# Reading the binding site of a bacterial SRPBCC family protein

A phenylalanine, flanked by methionines on a helical surface, is the landmark of the site we are studying. The target is a bacterial SRPBCC family protein, possibly just one domain of it, and the binder is a 74-residue minibinder. All structures and outcomes here are computed, and none has been checked by experiment.

Target sequence: MIKNIRNYYKNTKVALDNNEFSYCTFEKCVLEFSGTGPVALTNCTFDKVTWTFSGPAENTLKFMKAMYHGMGEGGRQVIEKTFEEIKANNQESNAE

Starting binder: SSEDLESLYKFFLKVMAFIANGGEGGLTEEDLREMLEFYKKHPEVKKQFVEMLRSMSPELGKKYEEELEKVENS

In silico complex, binder last:
Amino acid sequence: MIKNIRNYYKNTKVALDNNEFSYCTFEKCVLEFSGTGPVALTNCTFDKVTWTFSGPAENTLKFMKAMYHGMGEGGRQVIEKTFEEIKANNQESNAE
Amino acid sequence: SSEDLESLYKFFLKVMAFIANGGEGGLTEEDLREMLEFYKKHPEVKKQFVEMLRSMSPELGKKYEEELEKVENS
Repeated sequence: MIKNIRNYYKNTKVALDNNEFSYCTFEKCVLEFSGTGPVALTNCTFDKVTWTFSGPAENTLKFMKAMYHGMGEGGRQVIEKTFEEIKANNQESNAE
Repeated sequence: SSEDLESLYKFFLKVMAFIANGGEGGLTEEDLREMLEFYKKHPEVKKQFVEMLRSMSPELGKKYEEELEKVENS
């Protein structure tokens, strides 16, 4: 991972994958996540930023959208179940 | 159709993993065999998944069909 310490980004597009950002400031930036590598953001400041997806991350979201709209009630239920699992957070980690 | 919904959800998750791996793995022979059995009952789902994959990337759609064919012909 590339380390970025105390950097200032303004009016630019920043690819997040394979980067660690510590104590960085992002002003009026487009922050892009592709899902191709790890990302770490620690003690960063964000002002007027837009988050966007690309690559495998974008393809995953496109597939979910197509599932929701293109597979009838079953597809909608599958996507709703996916978000229920996300909301459950630690359902499988109950100390049992 | 609660059993069908559980199957659809399972296969949806498997196809998402296939997509995340760029069409290079994430589907076992057992996964594909189970999908093929489900697609016999619901050929519309197979068609829809293949079309969705192809619209995203012709290569993903082609790879998915090839994986299914390998198991079907084995």

Each variant makes its substitutions in the running best, initially the starting binder, and is compared with it.

## 1. Position 12

Q: What happens with tryptophan in place of Phe12, in the binder's first helix?

A: The variant is predicted to bind worse. Phe12 nestles among the target's Phe63, Met64, Met67, Val78 and Ile79, a hydrophobic cluster well suited to a nonpolar ring. Tryptophan yields no reliable placement of the binder, perhaps because its double ring fits poorly. We keep phenylalanine.

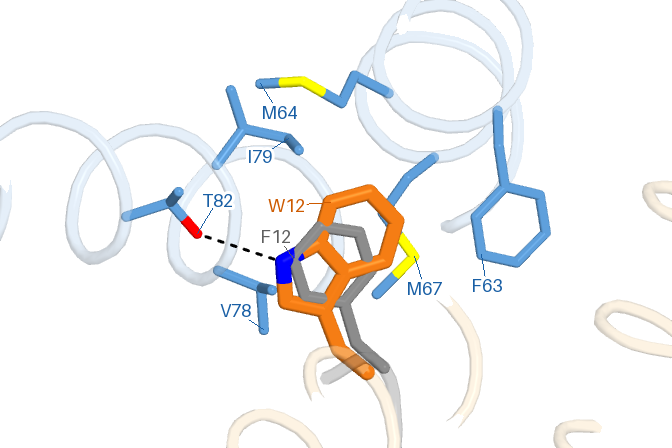
Tryptophan in place of Phe12 near the target's Phe63, Met67 and Val78, with the old side chain gray, the new one orange and target residues blue. Each close-up shows one of several predicted models, with close polar atoms joined by dashes; the discussion ignores those that don't recur across predictions.

## 2. Positions 5 and 52

Q: Suppose we put phenylalanine in place of Leu5 in helix 1 and phenylalanine in place of Met52 in helix 3?

A: Predicted binding is about the same. Position 5 keeps the target's Gln77 and trades Gly74 for Val78 and Lys81. Position 52 keeps the target's Phe63, Ala66 and Met71 but trades Met67 for Gly70. Both substitutions could be neutral, or they could cancel. Neither is carried forward.

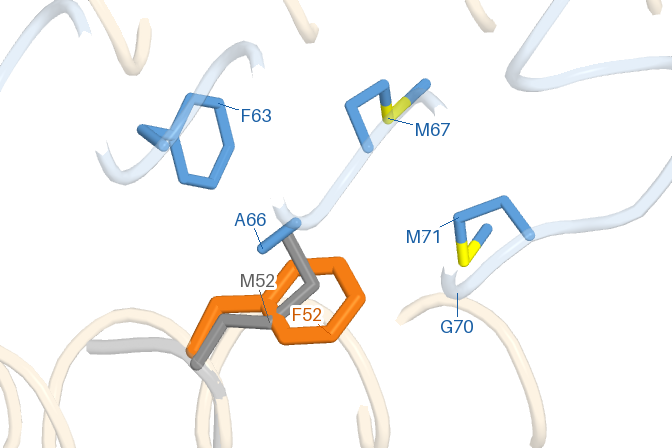
Phenylalanine in place of Met52, with the target's Phe63, Ala66, Met67, Gly70 and Met71.

## 3. Positions 6 and 9

Q: How does helix 1 take to proline in place of Glu6 and asparagine in place of Tyr9?

A: This is a far poorer predicted binder, and we drop it. Glu6 forms a salt bridge with the target's Lys81, while Tyr9 lies against Val78 and Lys81. Proline removes the charge and tends to disrupt helices, and asparagine offers little nonpolar surface. Either could explain why the modelled complex becomes uncertain.

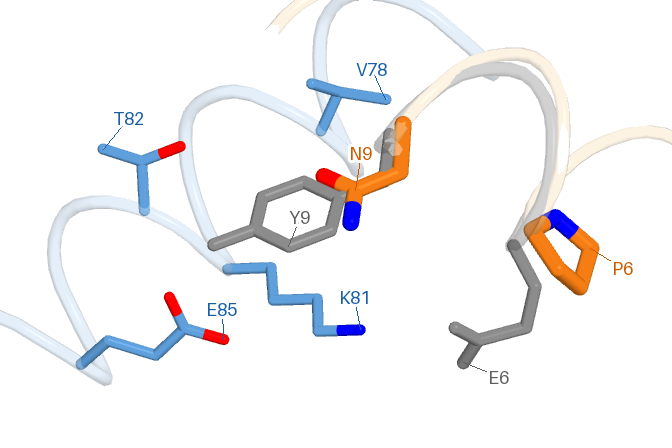
Proline in place of Glu6 and asparagine in place of Tyr9, near the target's Val78 and Lys81.

## 4. Position 5

Q: What does phenylalanine in place of Leu5 do by itself?

A: Predicted binding is stronger, and this becomes the running best. Leucine touches the target's Gly74 and Gln77, whereas the ring meets Gln77, Val78 and Lys81. It probably benefits from covering valine and the carbon stems of the two polar side chains. By inference, phenylalanine at 52 offsets this gain in variant 2.

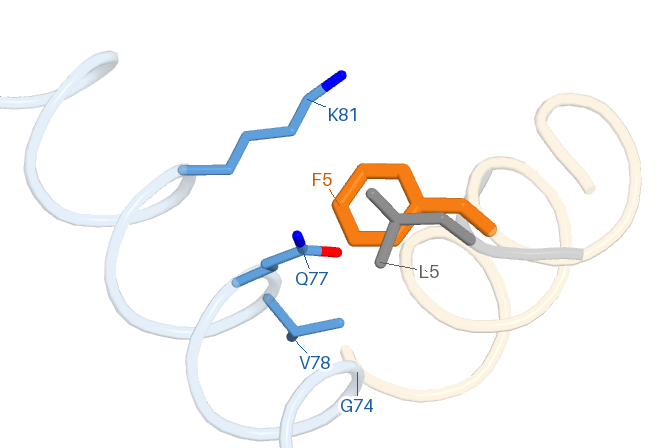
Phenylalanine in place of Leu5, with the target's Gly74, Gln77, Val78 and Lys81.

## 5. Positions 16 and 20

Q: Further along helix 1, what comes of leucine in place of Met16 and glycine in place of Ala20?

A: The pair is predicted to bind better, and both join the running best. Met16 contacts the target's Phe63 and Met64; leucine stays on Phe63 and meets Thr60 instead. Ala20 grazes the target's Pro56 and Thr60, glycine only Pro56. Shorter side chains may let the helix settle more comfortably, but we cannot divide the credit.

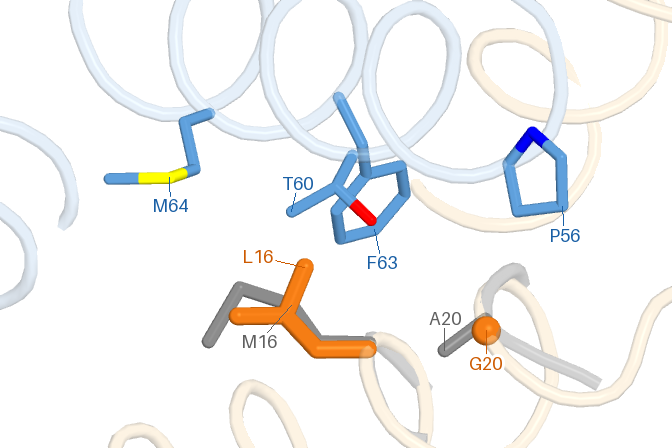
Leucine in place of Met16 and glycine in place of Ala20, with the target's Pro56, Thr60, Phe63 and Met64.

## 6. Positions 9 and 53

Q: What about phenylalanine in place of Tyr9, together with glutamine in place of Leu53 in helix 3?

A: Predicted binding is much weaker, so both are discarded. Tyr9, on the target's Val78 and Lys81, loses only its hydroxyl, while Leu53, on the target's Phe63, turns polar. An amide seems a poor replacement for that hydrophobic contact, but with paired substitutions and no dependable pose, the cause stays open.

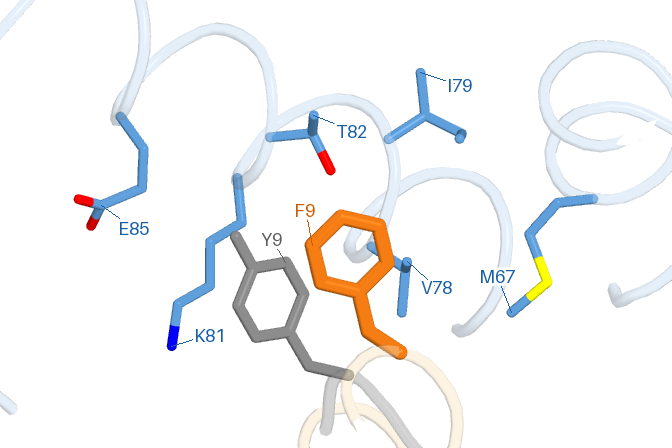
Phenylalanine in place of Tyr9, laid onto the earlier design's pose near the target's Val78, Lys81 and Glu85.

## 7. Positions 48 and 52

Q: How does helix 3 fare with phenylalanine in place of Gln48 and tryptophan in place of Met52?

A: It gives a much poorer predicted binder, with no convincing bound arrangement. Gln48 touches the target's Met71 and hydrogen-bonds to the backbone of Gly70, which phenylalanine's side chain cannot do. Flexible Met52 fits against the target's Phe63, Ala66, Met67 and Met71, where a rigid tryptophan may be awkward. Both original residues stay.

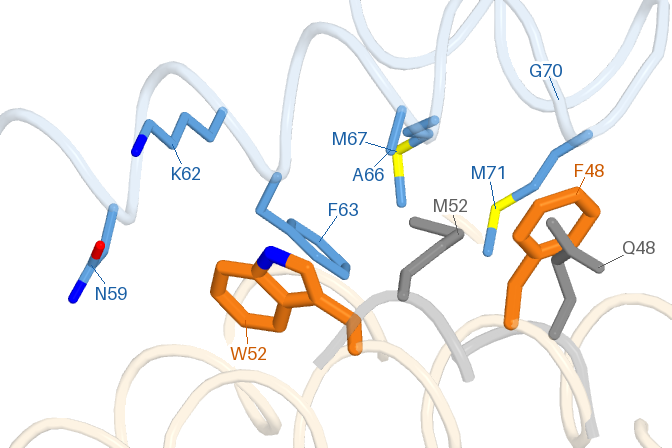
Phenylalanine in place of Gln48 and tryptophan in place of Met52, near the target's Phe63, Met67, Gly70 and Met71.

## 8. Positions 16 and 49

Q: What follows from methionine in place of Leu16 and alanine in place of Phe49?

A: The variant is predicted to bind far worse and is set aside. Leu16 meets the target's Thr60 and Phe63, and Phe49, in helix 3, covers Phe63, Met67 and Met71. The binder now has no well-defined position. Since the starting design accommodates Met16, the missing ring is the likelier cause, though it is not tested alone.

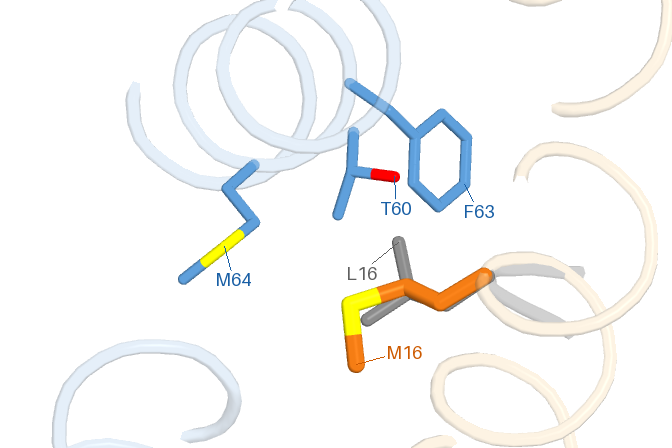
Methionine in place of Leu16, with the target's Thr60, Phe63 and Met64.

## 9. Position 12

Q: What is the effect of leucine in place of Phe12?

A: Predicted binding weakens sharply. Leucine retains the target's Phe63, Met67 and Val78 but loses Met64 and Ile79. Nearby, the binder's Tyr9 gains the target's Thr82, and its Leu8 loses Gly74. Hydrophobicity alone seems insufficient without the ring's shape and reach, so Phe12 remains.

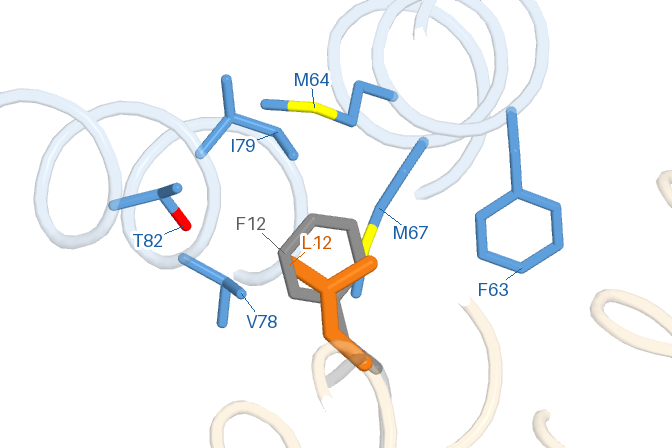
Leucine in place of Phe12, with the target's Phe63, Met64, Met67, Val78 and Ile79.

## 10. Position 9

Q: And serine in place of Tyr9?

A: This is predicted to bind much worse, and tyrosine stays. Serine keeps a hydroxyl but lacks the ring that rests on the target's Val78 and Lys81, and no trustworthy pose emerges. Because this substitution comes alone, it shows that Tyr9 matters to the prediction, plausibly through that packing.

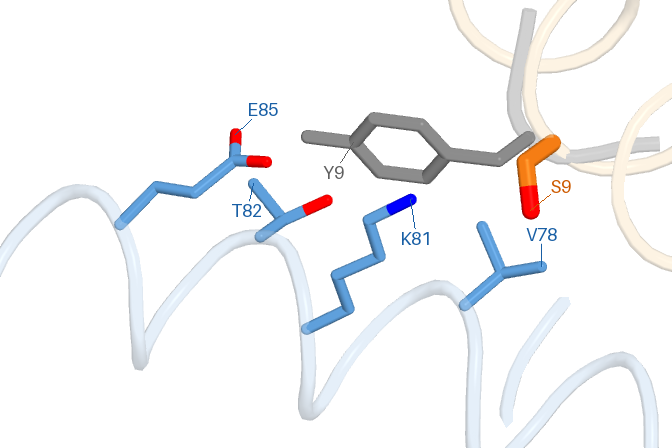
Serine in place of Tyr9, near the target's Val78, Lys81, Thr82 and Glu85.

## 11. Position 5

Q: Where does alanine in place of Phe5 leave us?

A: With a poorer predicted binder, so we retain Phe5. The ring spans the target's Gln77, Val78 and Lys81, while alanine makes no lasting contact. Phenylalanine now outdoes both smaller residues tried here, suggesting that this patch rewards broad coverage.

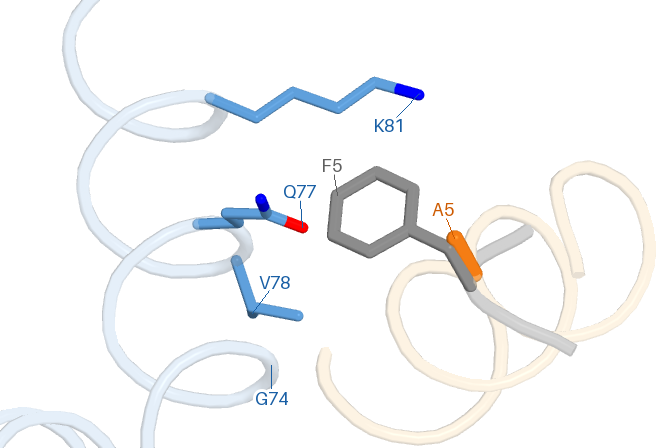
Alanine in place of Phe5, with the target's Gly74, Gln77, Val78 and Lys81.

## 12. Position 45

Q: What does methionine in place of Val45 do in helix 3?

A: Predicted binding is far weaker, and valine stays. Val45 sits against the target's Met71, which the longer methionine only brushes. A compact, branched side chain may fit better, although this small change in contact hardly explains so large a loss.

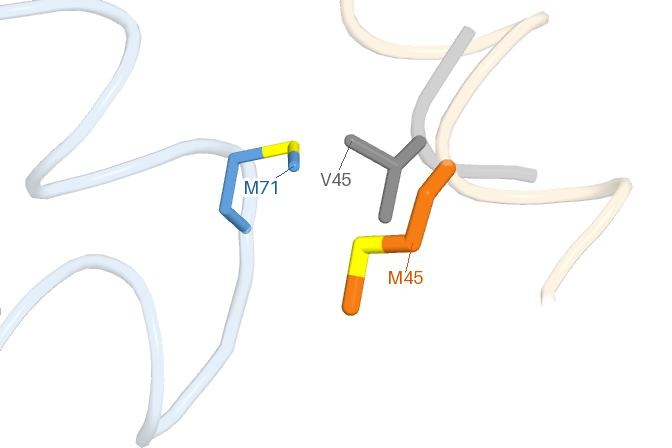
Methionine in place of Val45, beside the target's Met71.

## 13. Positions 16 and 56

Q: Consider tyrosine in place of Leu16 and, in helix 3, tryptophan in place of Met56. What would you expect?

A: The result is a far poorer predicted binder, which we discard. Leu16 touches the target's Thr60 and Phe63, and Met56 touches Asn59, Lys62 and Phe63. The variant has no credible docked position. Two bulky rings may crowd the target's Phe63, though either might be responsible alone.

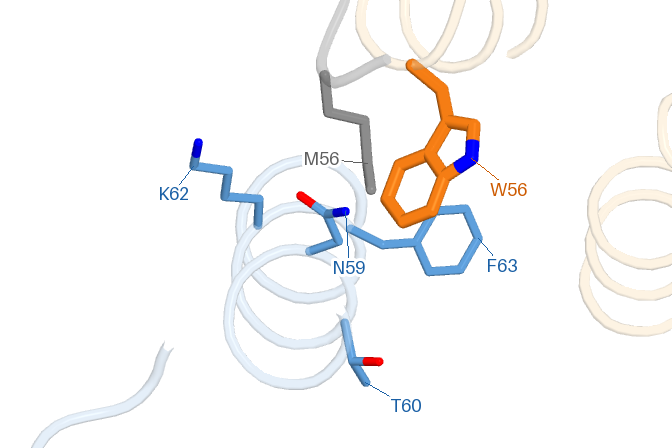
Tryptophan in place of Met56, with the target's Asn59, Thr60, Lys62 and Phe63.

## 14. Position 12

Q: How does tryptophan in place of Phe12 behave in the current running best?

A: Here it is predicted to bind far worse, so Phe12 stays. Tryptophan keeps phenylalanine's partners and adds a hydrogen bond to the target's Thr82, which the binder's Tyr9 now also touches. Yet the binder's Leu8, Leu16 and Phe49 lose the target's Gly74, Thr60 and Phe63, respectively. The larger ring seems to unsettle its neighbours, and with leucine also disfavored, this looks like a site selective for size and shape.

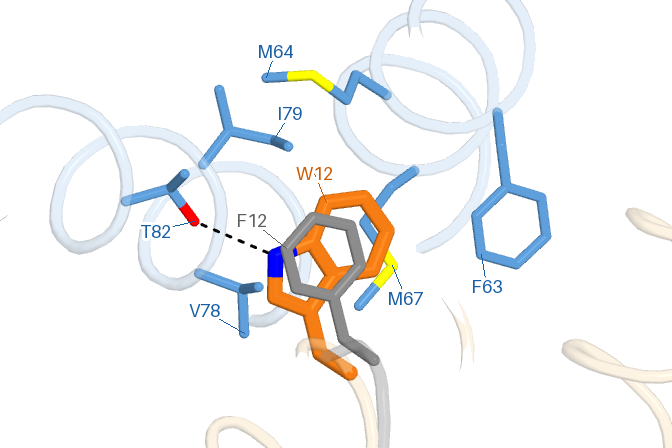
Tryptophan in place of Phe12, with the target's Phe63, Met64, Met67, Val78, Ile79 and Thr82.

## 15. Positions 21 and 56

Q: What results from lysine in place of Asn21 in helix 1 and valine in place of Met56?

A: We get a better predicted binder, and both substitutions enter the running best. Neither residue at 21 touches the target consistently, and valine keeps methionine's contacts with the target's Asn59, Lys62 and Phe63. The binder's Leu16 even loses its packing on the target's Thr60, and Phe49 its packing on Phe63. The contacts do not explain the gain, and neither substitution can claim it alone.

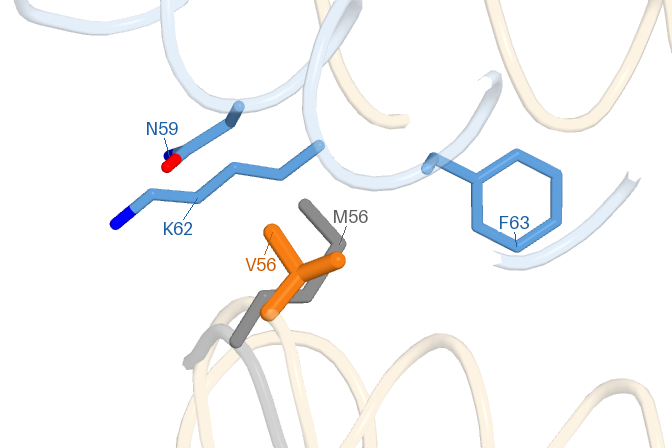
Valine in place of Met56, with the target's Asn59, Lys62 and Phe63.

## 16. Position 16

Q: What happens with phenylalanine in place of Leu16?

A: Predicted binding is much weaker, and leucine remains. Leu16 now only skims the target's Thr60, Phe63 and Met64, whereas the ring presses against them. The binder's Leu8 also gains the target's Met71, and Phe49 regains Phe63. Added contact evidently need not help; the ring may introduce strain that these contacts do not reveal.

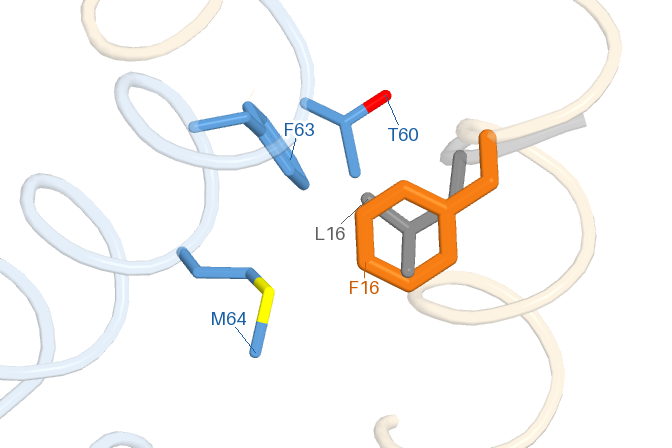
Phenylalanine in place of Leu16, with the target's Thr60, Phe63 and Met64.

## 17. Position 53

Q: How does tryptophan in place of Leu53 compare?

A: It is predicted to bind worse, and we keep leucine. Both side chains rest on the target's Phe63, so the added bulk finds no new partner, although the binder's Phe12 picks up the target's Thr82. The contacts give no clear reason for the loss.

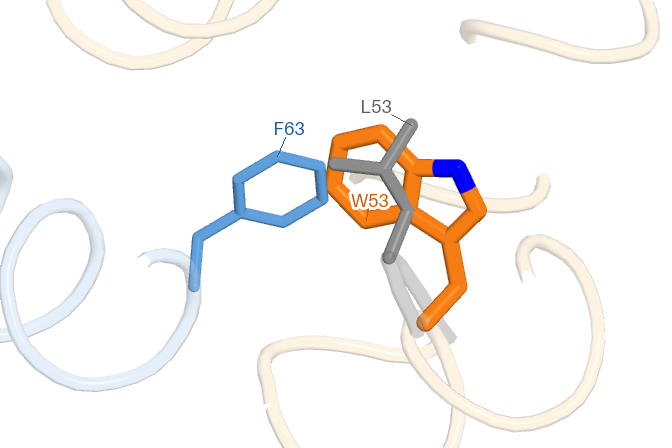
Tryptophan in place of Leu53, beside the target's Phe63.

## 18. Positions 8 and 60

Q: What of methionine in place of Leu8 in helix 1 and lysine in place of Leu60 in helix 4?

A: The pair is a much poorer predicted binder and is not kept. Position 8 holds the target's Val78 but exchanges Met67 for Gly74. The binder's Leu60 touches the target's Asn59, while lysine finds no stable partner. Although the binder's Leu16 gains the target's Met64, lost nonpolar packing at either substituted position could outweigh that.

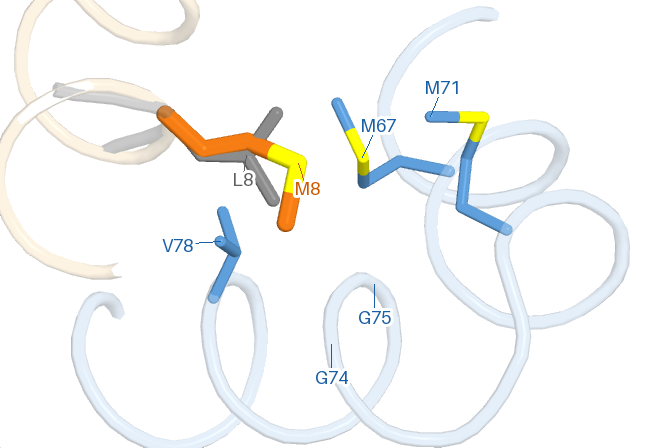
Methionine in place of Leu8, with the target's Met67, Met71, Gly74 and Val78.

## What this target wants

The overall best is variant 15, which differs from the start by Phe5, Leu16, Gly20, Lys21 and Val56. It has a confidently modelled interface and is predicted to bind far better than the starting design.

Final binder: SSEDFESLYKFFLKVLAFIGKGGEGGLTEEDLREMLEFYKKHPEVKKQFVEMLRSVSPELGKKYEEELEKVENS

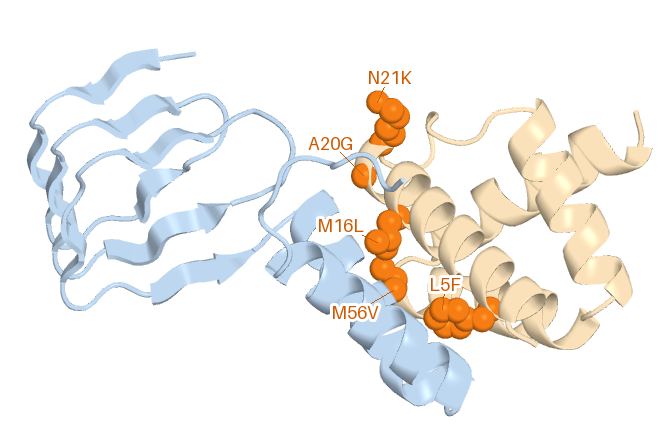
The final complex, with the target pale blue, the binder pale orange and side chains that differ from the start as orange spheres.

The predictions favor a closely fitted hydrophobic face, carried mainly by binder helices 1 and 3. At its centre they favor phenylalanine at 12, over both leucine and tryptophan, against the target's Phe63, Met64, Met67, Val78 and Ile79. The binder's Phe5 and Tyr9 supply rings to cover the target's Val78 and Lys81.

Around these, the favored binder uses medium or compact nonpolar side chains: Leu8 on the target's Met67 and Val78, Val45 on Met71, and Val15, Ile19, Met52, Leu53 and Val56 around Phe63. Its Phe49 covers the target's Met67 and Met71, and its Leu60 meets Asn59. It also keeps the Glu6 salt bridge to the target's Lys81 and the Gln48 hydrogen bond to the Gly70 backbone. Of these supporting positions, only 45 and 53 are tested singly, so the others are less certain.

The predictions argue against shrinking the binder's rings at 5, 9 and 12, and against phenylalanine at 16, methionine at 45 or tryptophan at 12 or 53. They favor side chains that match the available space, even when a larger one would touch more of the target.